# A nanobody on the helix and strand of a winged helix-turn-helix regulator

A glutamate projects from a helix of the target, a winged helix-turn-helix transcriptional regulator from an Actinomycetes bacterium, with a proline and leucines for neighbours. The binder is a nanobody that covers this helix and an adjacent strand. All structures and outcomes here come from computer prediction, and none has been confirmed by experiment.

Target sequence: MSYTDLGKATGLSTSAVHQRVKRLEQRGLIQGYGATINHAEVGLPLTAFISIRPIDPSQPDDCPERLEGITEIESCWSVAGEESYVLKVRSTTPHALEELLARIRSAANVSTRTTIVLSTYYENRPLS

Starting nanobody: EVQLVESGGGLVQAGGSLRLSCVASGITGNRGYDAWYRQPPGNERDWVATILGGGIYLADSVKGRFTVSRDNAKNTLYLQMNSLEPEDTATYYCWDLYDDIWGQGTLVTVSS

Folding the sequences together gives this model.
Amino acid sequence: MSYTDLGKATGLSTSAVHQRVKRLEQRGLIQGYGATINHAEVGLPLTAFISIRPIDPSQPDDCPERLEGITEIESCWSVAGEESYVLKVRSTTPHALEELLARIRSAANVSTRTTIVLSTYYENRPLS
Amino acid sequence: EVQLVESGGGLVQAGGSLRLSCVASGITGNRGYDAWYRQPPGNERDWVATILGGGIYLADSVKGRFTVSRDNAKNTLYLQMNSLEPEDTATYYCWDLYDDIWGQGTLVTVSS
């Protein structure tokens, strides 16, 4: 949607839309712009959520830092419960997912529990 | 407390067939993902086959010769192996993705 389109929708001039968008960016309400990717069409049809827990709880908990270089990991959340983090990952095949799990366990010295997505009914829906 | 028990391994001549079974116990919820791996003597485990929902995935080395199926009423995963080759000699394992649990394995020996 162009600034001209936003101007028509809001009743603002293109210049006023531009200033309002910049203000939202400066306030951190707009953190970036990007395309929505159809992951199945680019060869990443498998989505999984991986719950992880440190094998040795006496060691420093730096799992997010240790995992940062693994690009298949789309999201990493600290969670409450039996596990310490949940990861959202995208992968190509079941074999590739198993290899990814091994890399995660090795990089962060964690145990894993994996929930694989069978079907996506909706995801990343815009909120009003 | 999920436990996996493989069976059906044995000695078979090249060109022959075997069907392996993996019986699961202690299952809670929908597993949805079941896999077969194999470990040739002196080598690392290699992926063989996966059933995920309704989809079947096979390693290139076994395509056209192996298939995988599941009987949900018996909590049993099957690996049908046809046209066996000496290179298929390995201990075959099933794997539970959700809990990251392996079975004890069943040995398949293919003689030339």

Numbering is sequential along each chain, with no antibody scheme. Every swap is in the binder, and each trial is compared with the reference, the best design up to that point.

At the start, binder Tyr33, Thr50 and Tyr57 gather around target Pro94, while Tyr37 and Trp95 lie against the glutamate, target Glu98. CDR3 follows the strand, and its Asp99 and Asp100 form salt bridges with target Arg113 and Arg105, respectively.

## The loops around target Leu118

Trial 1, p.Gly32Pro, is predicted to strengthen binding. The CDR1 glycine only grazes target Leu118, whereas the proline ring rests against it. Binder Tyr33 and Tyr37 also gain hydrogen bonds to target Glu98. Proline restricts the backbone, so it may both supply nonpolar surface and position the neighbouring tyrosine. This design becomes the reference.

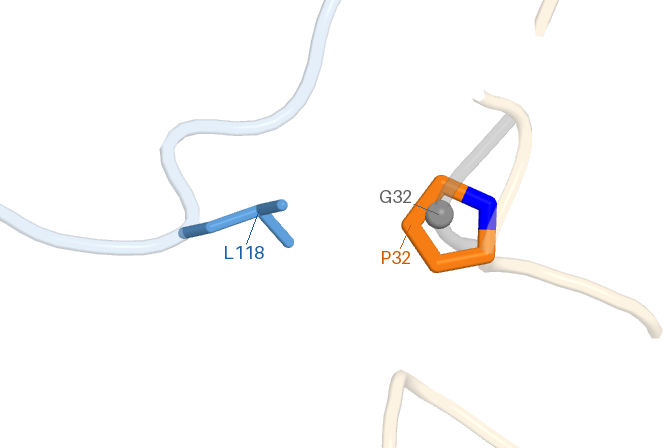
The p.Gly32Pro swap beside target Leu118, with the old side chain in gray, the new one in orange and target residues in blue. In every panel, a dashed line is a polar contact in that particular model; the text goes by what most predictions agree on, which may be fewer bonds.

In trial 2, p.Gly53Val + p.Gly55Glu + p.Leu97Ile ranks higher. In CDR2, Val53 brushes target Leu118, which the glycine did not reach, and position 55 stays out of contact. In CDR3, the leucine lay on target Thr114 and Ile116; the isoleucine keeps Thr114 and turns to the helix residues Leu97 and Leu101. Binder Tyr98 loses its packing on target Arg113 and Thr114. A better fit between helix and strand is plausible, but no single swap can be credited. All three are carried forward.

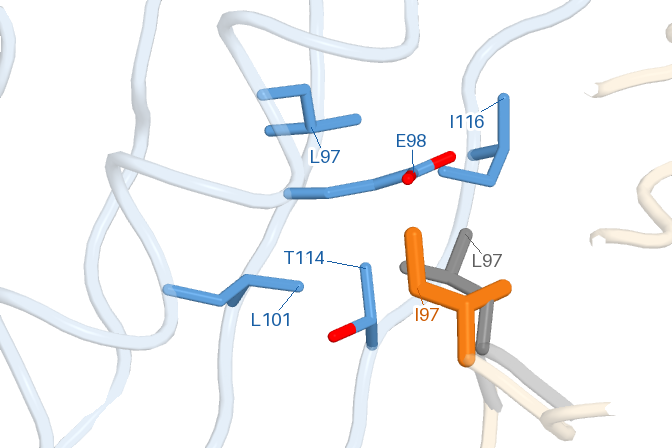
The p.Leu97Ile swap among target Leu97, Glu98, Leu101, Thr114 and Ile116.

## CDR3 along the target strand

With p.Tyr98Met in trial 3, predicted affinity is lower. Both residues make the same backbone-to-backbone hydrogen bond with target Thr114, so the contacts leave the difference unexplained.

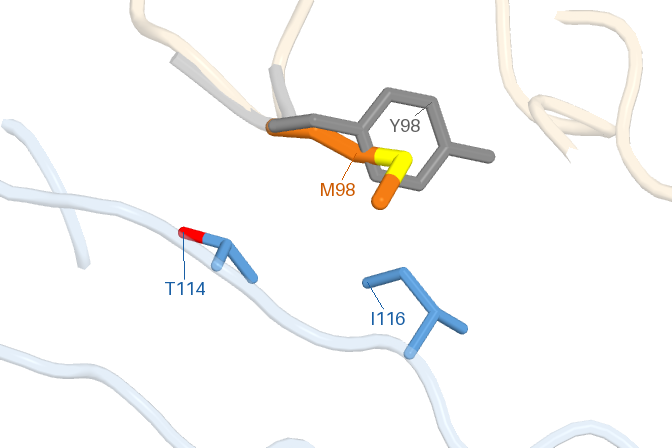
The p.Tyr98Met swap near target Thr114 and Ile116.

Trial 4, p.Tyr98Gln, also ranks lower. The backbone bond survives, and binder Ile97 even gains packing on target Ile116. Tyrosine may favour the extended shape of this stretch better than either flexible replacement does.

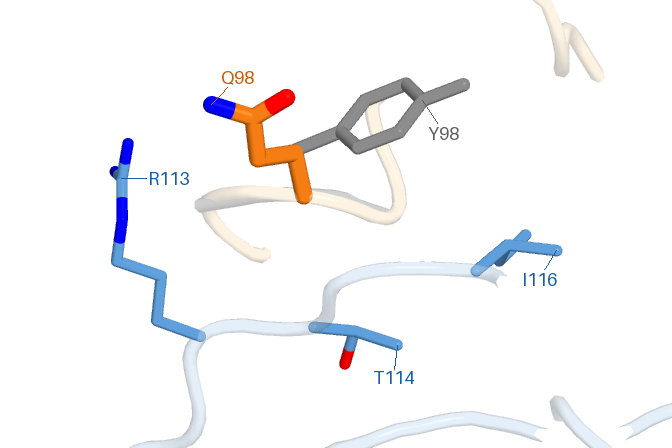
The p.Tyr98Gln swap near target Arg113, Thr114 and Ile116.

The design in trial 5, p.Tyr33Ser + p.Ile97Ser + p.Asp100Asn, is expected to be a much weaker binder. Tyr33 had packed on target Pro94, Glu98 and Ile116 and hydrogen-bonded to Glu98 and the Pro94 backbone; serine merely skims Ile116. Ser97 falls short of the target's helix leucines, and neutral Asn100 gives up the salt bridge to target Arg105. Renewed strand packing by binder Tyr98 does not offset these combined losses.

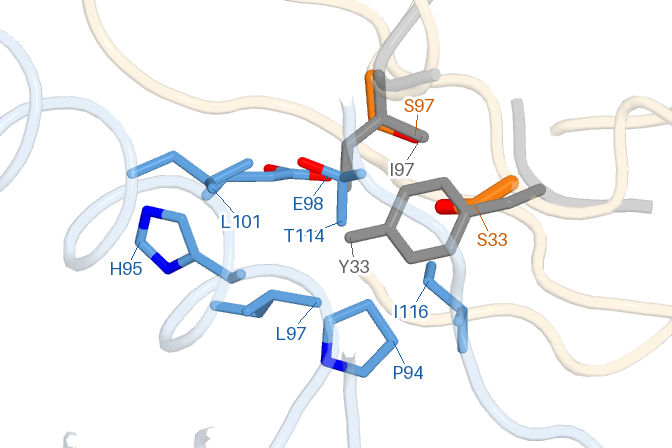
The p.Tyr33Ser and p.Ile97Ser swaps with target Pro94, His95, Leu97, Glu98, Leu101, Thr114 and Ile116.

Trial 6, p.Ile97Ser + p.Tyr98Pro + p.Asp100Glu, ranks far lower. The complex cannot be modelled reliably, so its contacts are unknown. Glutamate preserves the charge that faced target Arg105, but serine removes nonpolar bulk, and proline lacks the amide hydrogen used in strand pairing. Any of the three swaps could contribute.

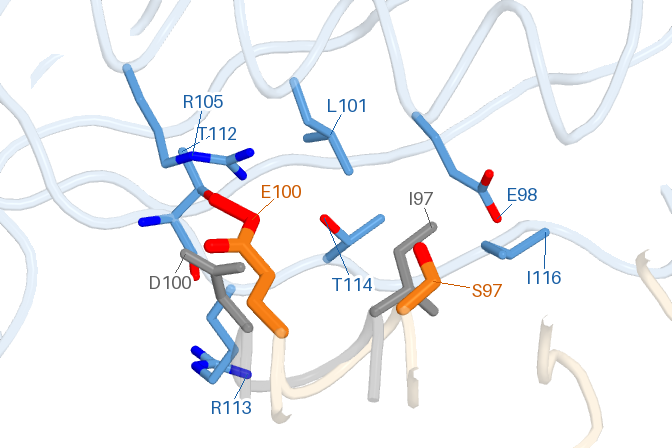
The p.Ile97Ser and p.Asp100Glu swaps with target Glu98, Leu101, Arg105, Thr112, Arg113, Thr114 and Ile116.

## The flanks of CDR1

In trial 7, p.Asp34Met is predicted to weaken binding. Neither residue has a lasting contact with the target, although binder Tyr98 regains packing on target Arg113. The cause may lie within the nanobody, since this position adjoins Tyr33.

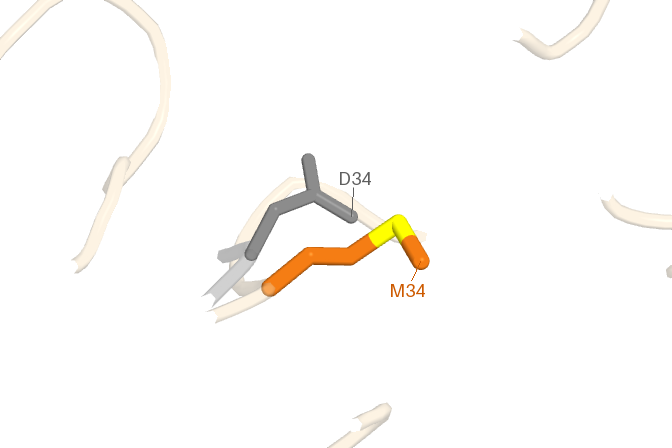
The p.Asp34Met swap, with no target residue close enough to draw.

Predicted affinity is lower for p.Gly29Tyr in trial 8. This position also stays clear of the target, and the one gain is firmer packing of binder Val53 on target Leu118. The contacts offer no explanation, though the loop may need glycine's backbone freedom.

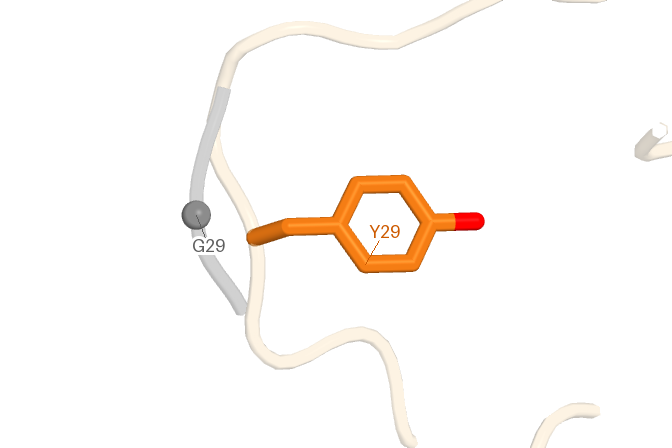
The p.Gly29Tyr swap, with no target residue near enough to show.

## Polar contacts and the patch around target Pro94

Trial 9, p.Thr50Ile + p.Asp99Gln + p.Asp100Leu, is predicted to weaken binding greatly, and no dependable binding arrangement emerges. In the reference, CDR2's Thr50 packs on target Pro94 and hydrogen-bonds to Glu98, while the aspartates pair with target Arg113 and Arg105. The swaps remove a hydroxyl and two charges together, so their separate costs are unknown.

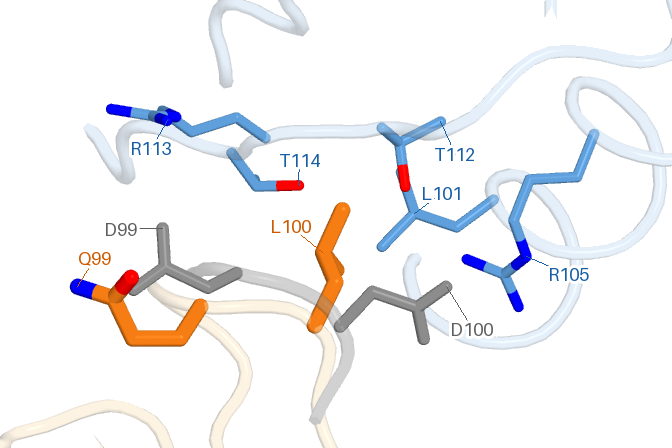
The p.Asp100Leu and p.Asp99Gln swaps, laid onto the earlier design's pose, with target Leu101, Arg105, Thr112, Arg113 and Thr114.

In trial 10, p.Tyr33Leu + p.Glu55Leu + p.Tyr98Gln ranks much lower. Leu33 still covers target Pro94 and Ile116 but can make neither of the tyrosine's hydrogen bonds. Position 55 remains away from the target, Gln98 keeps its backbone bond, and binder Ile97 slips off target Thr114. Since p.Tyr98Gln alone carries a smaller penalty, the other swaps probably add to it, with the lost hydroxyl a likely factor.

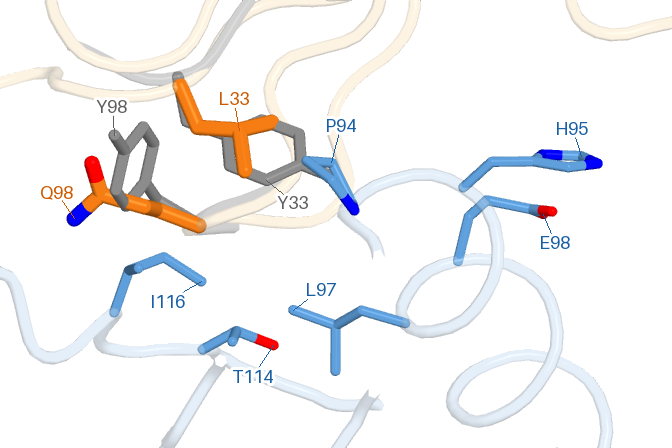
The p.Tyr33Leu and p.Tyr98Gln swaps with target Pro94, His95, Leu97, Glu98, Thr114 and Ile116.

Trial 11, p.Tyr33Trp, gives a design expected to be a weaker binder. The larger ring keeps a hydrogen bond to target Glu98 and extends its packing to target Leu46 and Leu97. However, the bond to the target's Pro94 backbone disappears, and binder Ile97 loses target Leu97. Placement of the polar group seems to matter more here than extra surface.

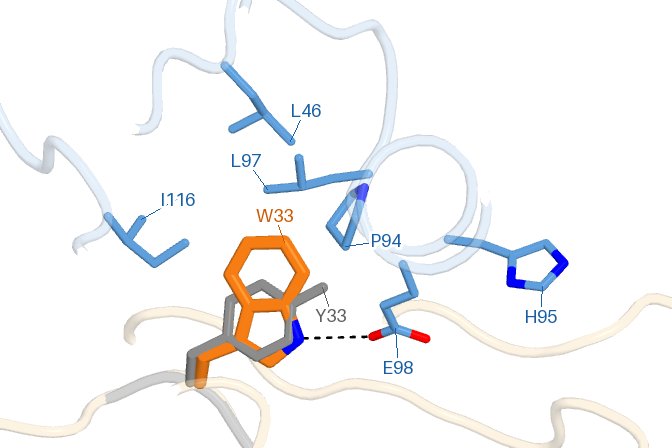
The p.Tyr33Trp swap among target Leu46, Pro94, His95, Leu97, Glu98 and Ile116.

## The rim of the strand

With p.Asn30Val in trial 12, predicted affinity is essentially unchanged. The CDR1 asparagine just reaches target Leu118 and the valine makes no persistent contact, suggesting that this touch is worth little. The reference keeps Asn30.

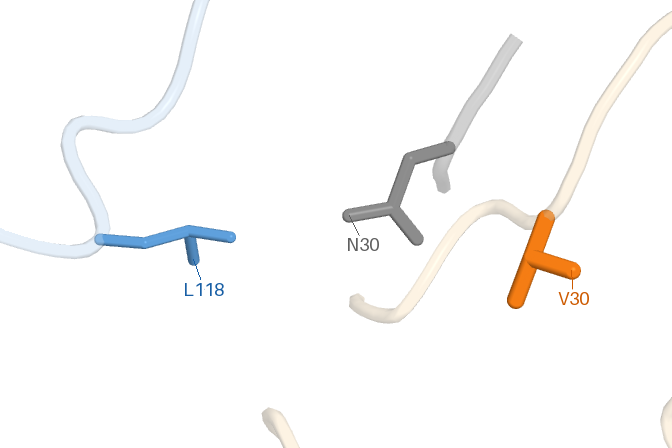
The p.Asn30Val swap near target Leu118.

Trial 13, p.Tyr98Arg, ranks lower. Like methionine and glutamine, arginine retains the backbone bond to target Thr114. A positive charge near target Arg113 could be unfavourable, but the neutral replacements also fall short, which points to a preference for tyrosine itself.

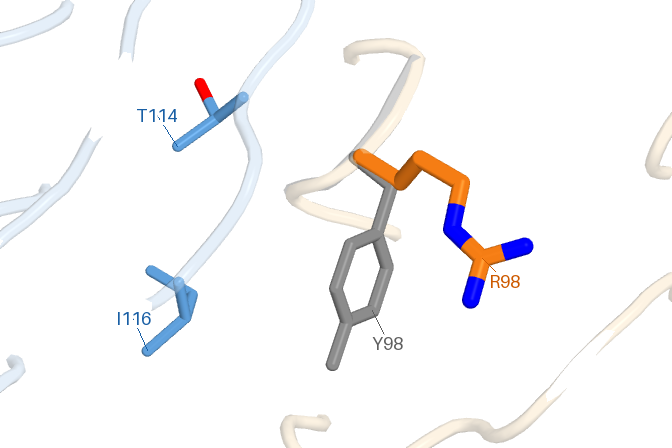
The p.Tyr98Arg swap near target Thr114 and Ile116.

In trial 14, p.Leu52Arg is predicted to weaken binding sharply. The CDR2 leucine sits lightly against target Leu46, Pro94 and Leu118, while the arginine variant cannot be placed on the target with confidence. This nonpolar patch probably accommodates a long, charged side chain poorly.

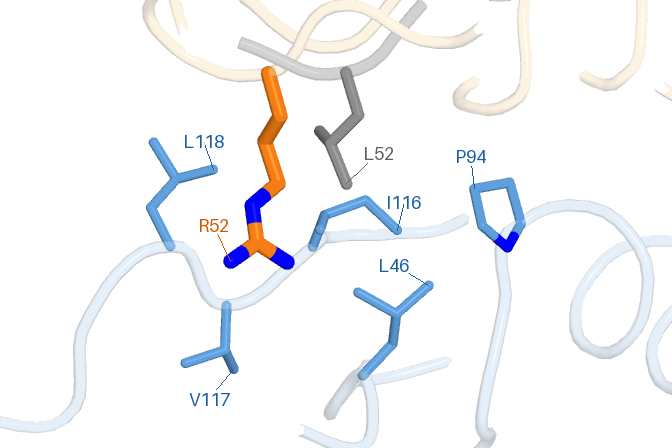
The p.Leu52Arg swap with target Leu46, Pro94, Ile116, Val117 and Leu118.

## The groove between helix and strand

Predicted affinity is far lower in trial 15, p.Thr50Val + p.Leu52Trp + p.Ile97Val. Trp52 packs more firmly than leucine, against target Leu46, Pro94 and Ile116. Yet Val50 has no hydroxyl for target Glu98, and binder Tyr33 and Tyr37 lose their hydrogen bonds to it as well. Val97, one carbon shorter than isoleucine, only grazes the groove. The dismantled network around the glutamate may explain much of the drop, though the swaps cannot be separated.

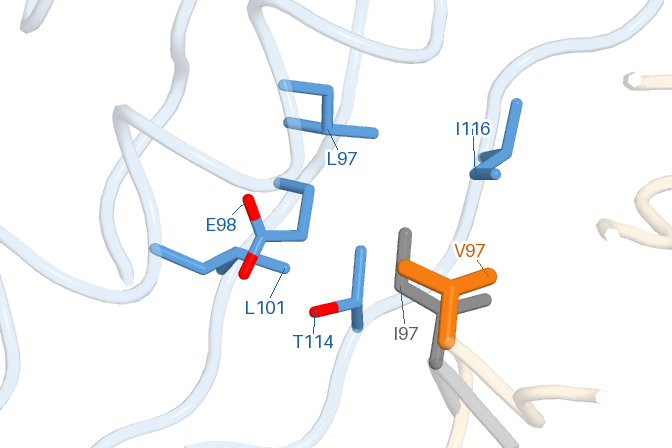
The p.Ile97Val swap among target Leu97, Glu98, Leu101, Thr114 and Ile116.

Trial 16, p.Ile97Ala, ranks far lower. Isoleucine spans target Leu97, Leu101 and Thr114, whereas alanine scarcely reaches Thr114. Binder Tyr33, Leu52 and Tyr98 pick up some packing, and Pro32 leaves target Leu118. This single swap suggests that the groove needs filling, consistent with the serine and valine variants.

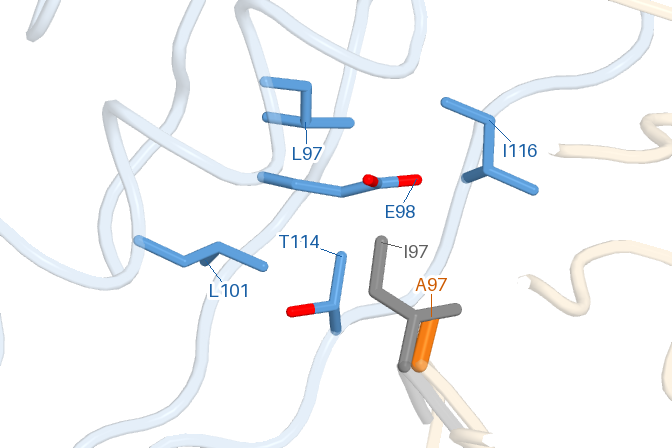
The p.Ile97Ala swap among target Leu97, Glu98, Leu101, Thr114 and Ile116.

## The face of the target helix

In trial 17, p.Asp100Trp is expected to make a stronger binder. The aspartate packed against target Arg105 and formed a salt bridge with it. Tryptophan gives up the bridge but lies across target Leu101, Ala102 and Arg105. An exposed ion pair competes with water, so covering nonpolar helix surface with a broad ring may be worth more. This design becomes the reference.

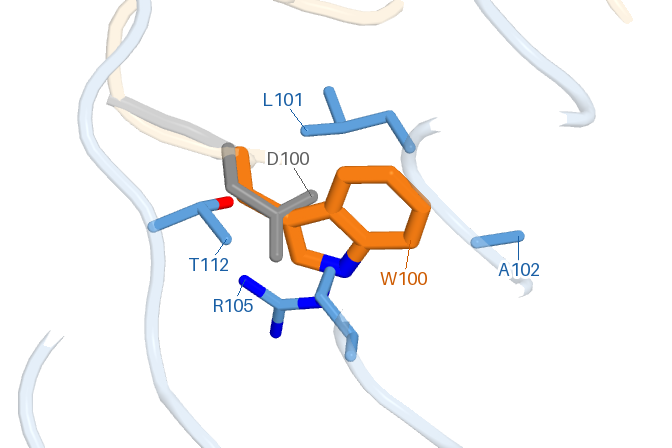
The p.Asp100Trp swap beside target Leu101, Ala102, Arg105 and Thr112.

Trial 18, p.Tyr33Val, is predicted to weaken binding substantially. Valine keeps only target Ile116, losing the packing and hydrogen bonds at Pro94 and Glu98. Despite some new packing nearby, binder Trp95 leaves target Leu101 and binder Ile97 lets go of target Thr114. The tyrosine appears to help seat CDR3 too.

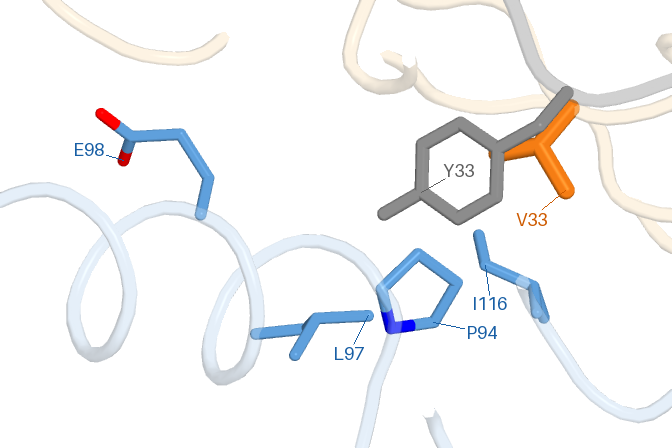
The p.Tyr33Val swap with target Pro94, Leu97, Glu98 and Ile116.

## What the target asks of a binder

The best design comes from trial 17 and carries p.Gly32Pro + p.Gly53Val + p.Gly55Glu + p.Leu97Ile + p.Asp100Trp. It ranks far higher than the start, and its interface is modelled with confidence.

Final nanobody: EVQLVESGGGLVQAGGSLRLSCVASGITGNRPYDAWYRQPPGNERDWVATILVGEIYLADSVKGRFTVSRDNAKNTLYLQMNSLEPEDTATYYCWDIYDWIWGQGTLVTVSS

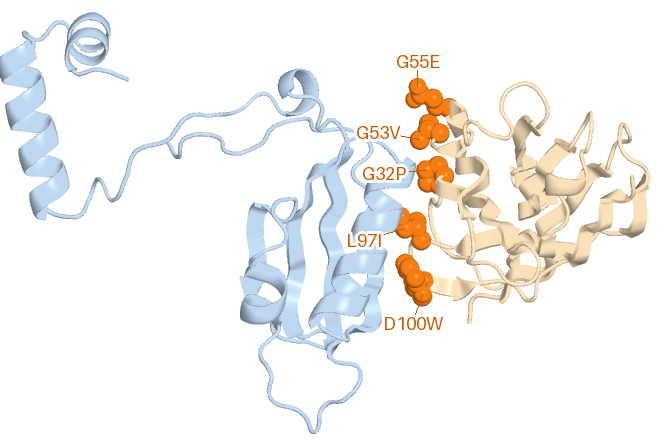
The whole final complex, with the target in pale blue, the binder in pale orange and side chains that differ from the start as orange spheres.

The predictions favour a nonpolar interface with well-placed hydroxyls. Binder Tyr33, Tyr37 and Thr50 hydrogen-bond to target Glu98, and Tyr33 also reaches the target's Pro94 backbone, which none of its replacements does. Binder Tyr57 and Trp47 cover target Pro94 and His95, while Pro32 rests on target Leu118.

In CDR3, they favour a full-sized aliphatic residue such as isoleucine at 97, tyrosine at 98 with its backbone paired to target Thr114, and a broad aromatic ring at 100. That ring and binder Trp95 both pack on target Leu101.

The changes to avoid, by these predictions, are shrinking binder position 33 or 97, stripping hydroxyls from around target Glu98, and placing arginine at binder position 52. Binder Gly29 and Asp34 are also best retained, although neither holds a contact with the target.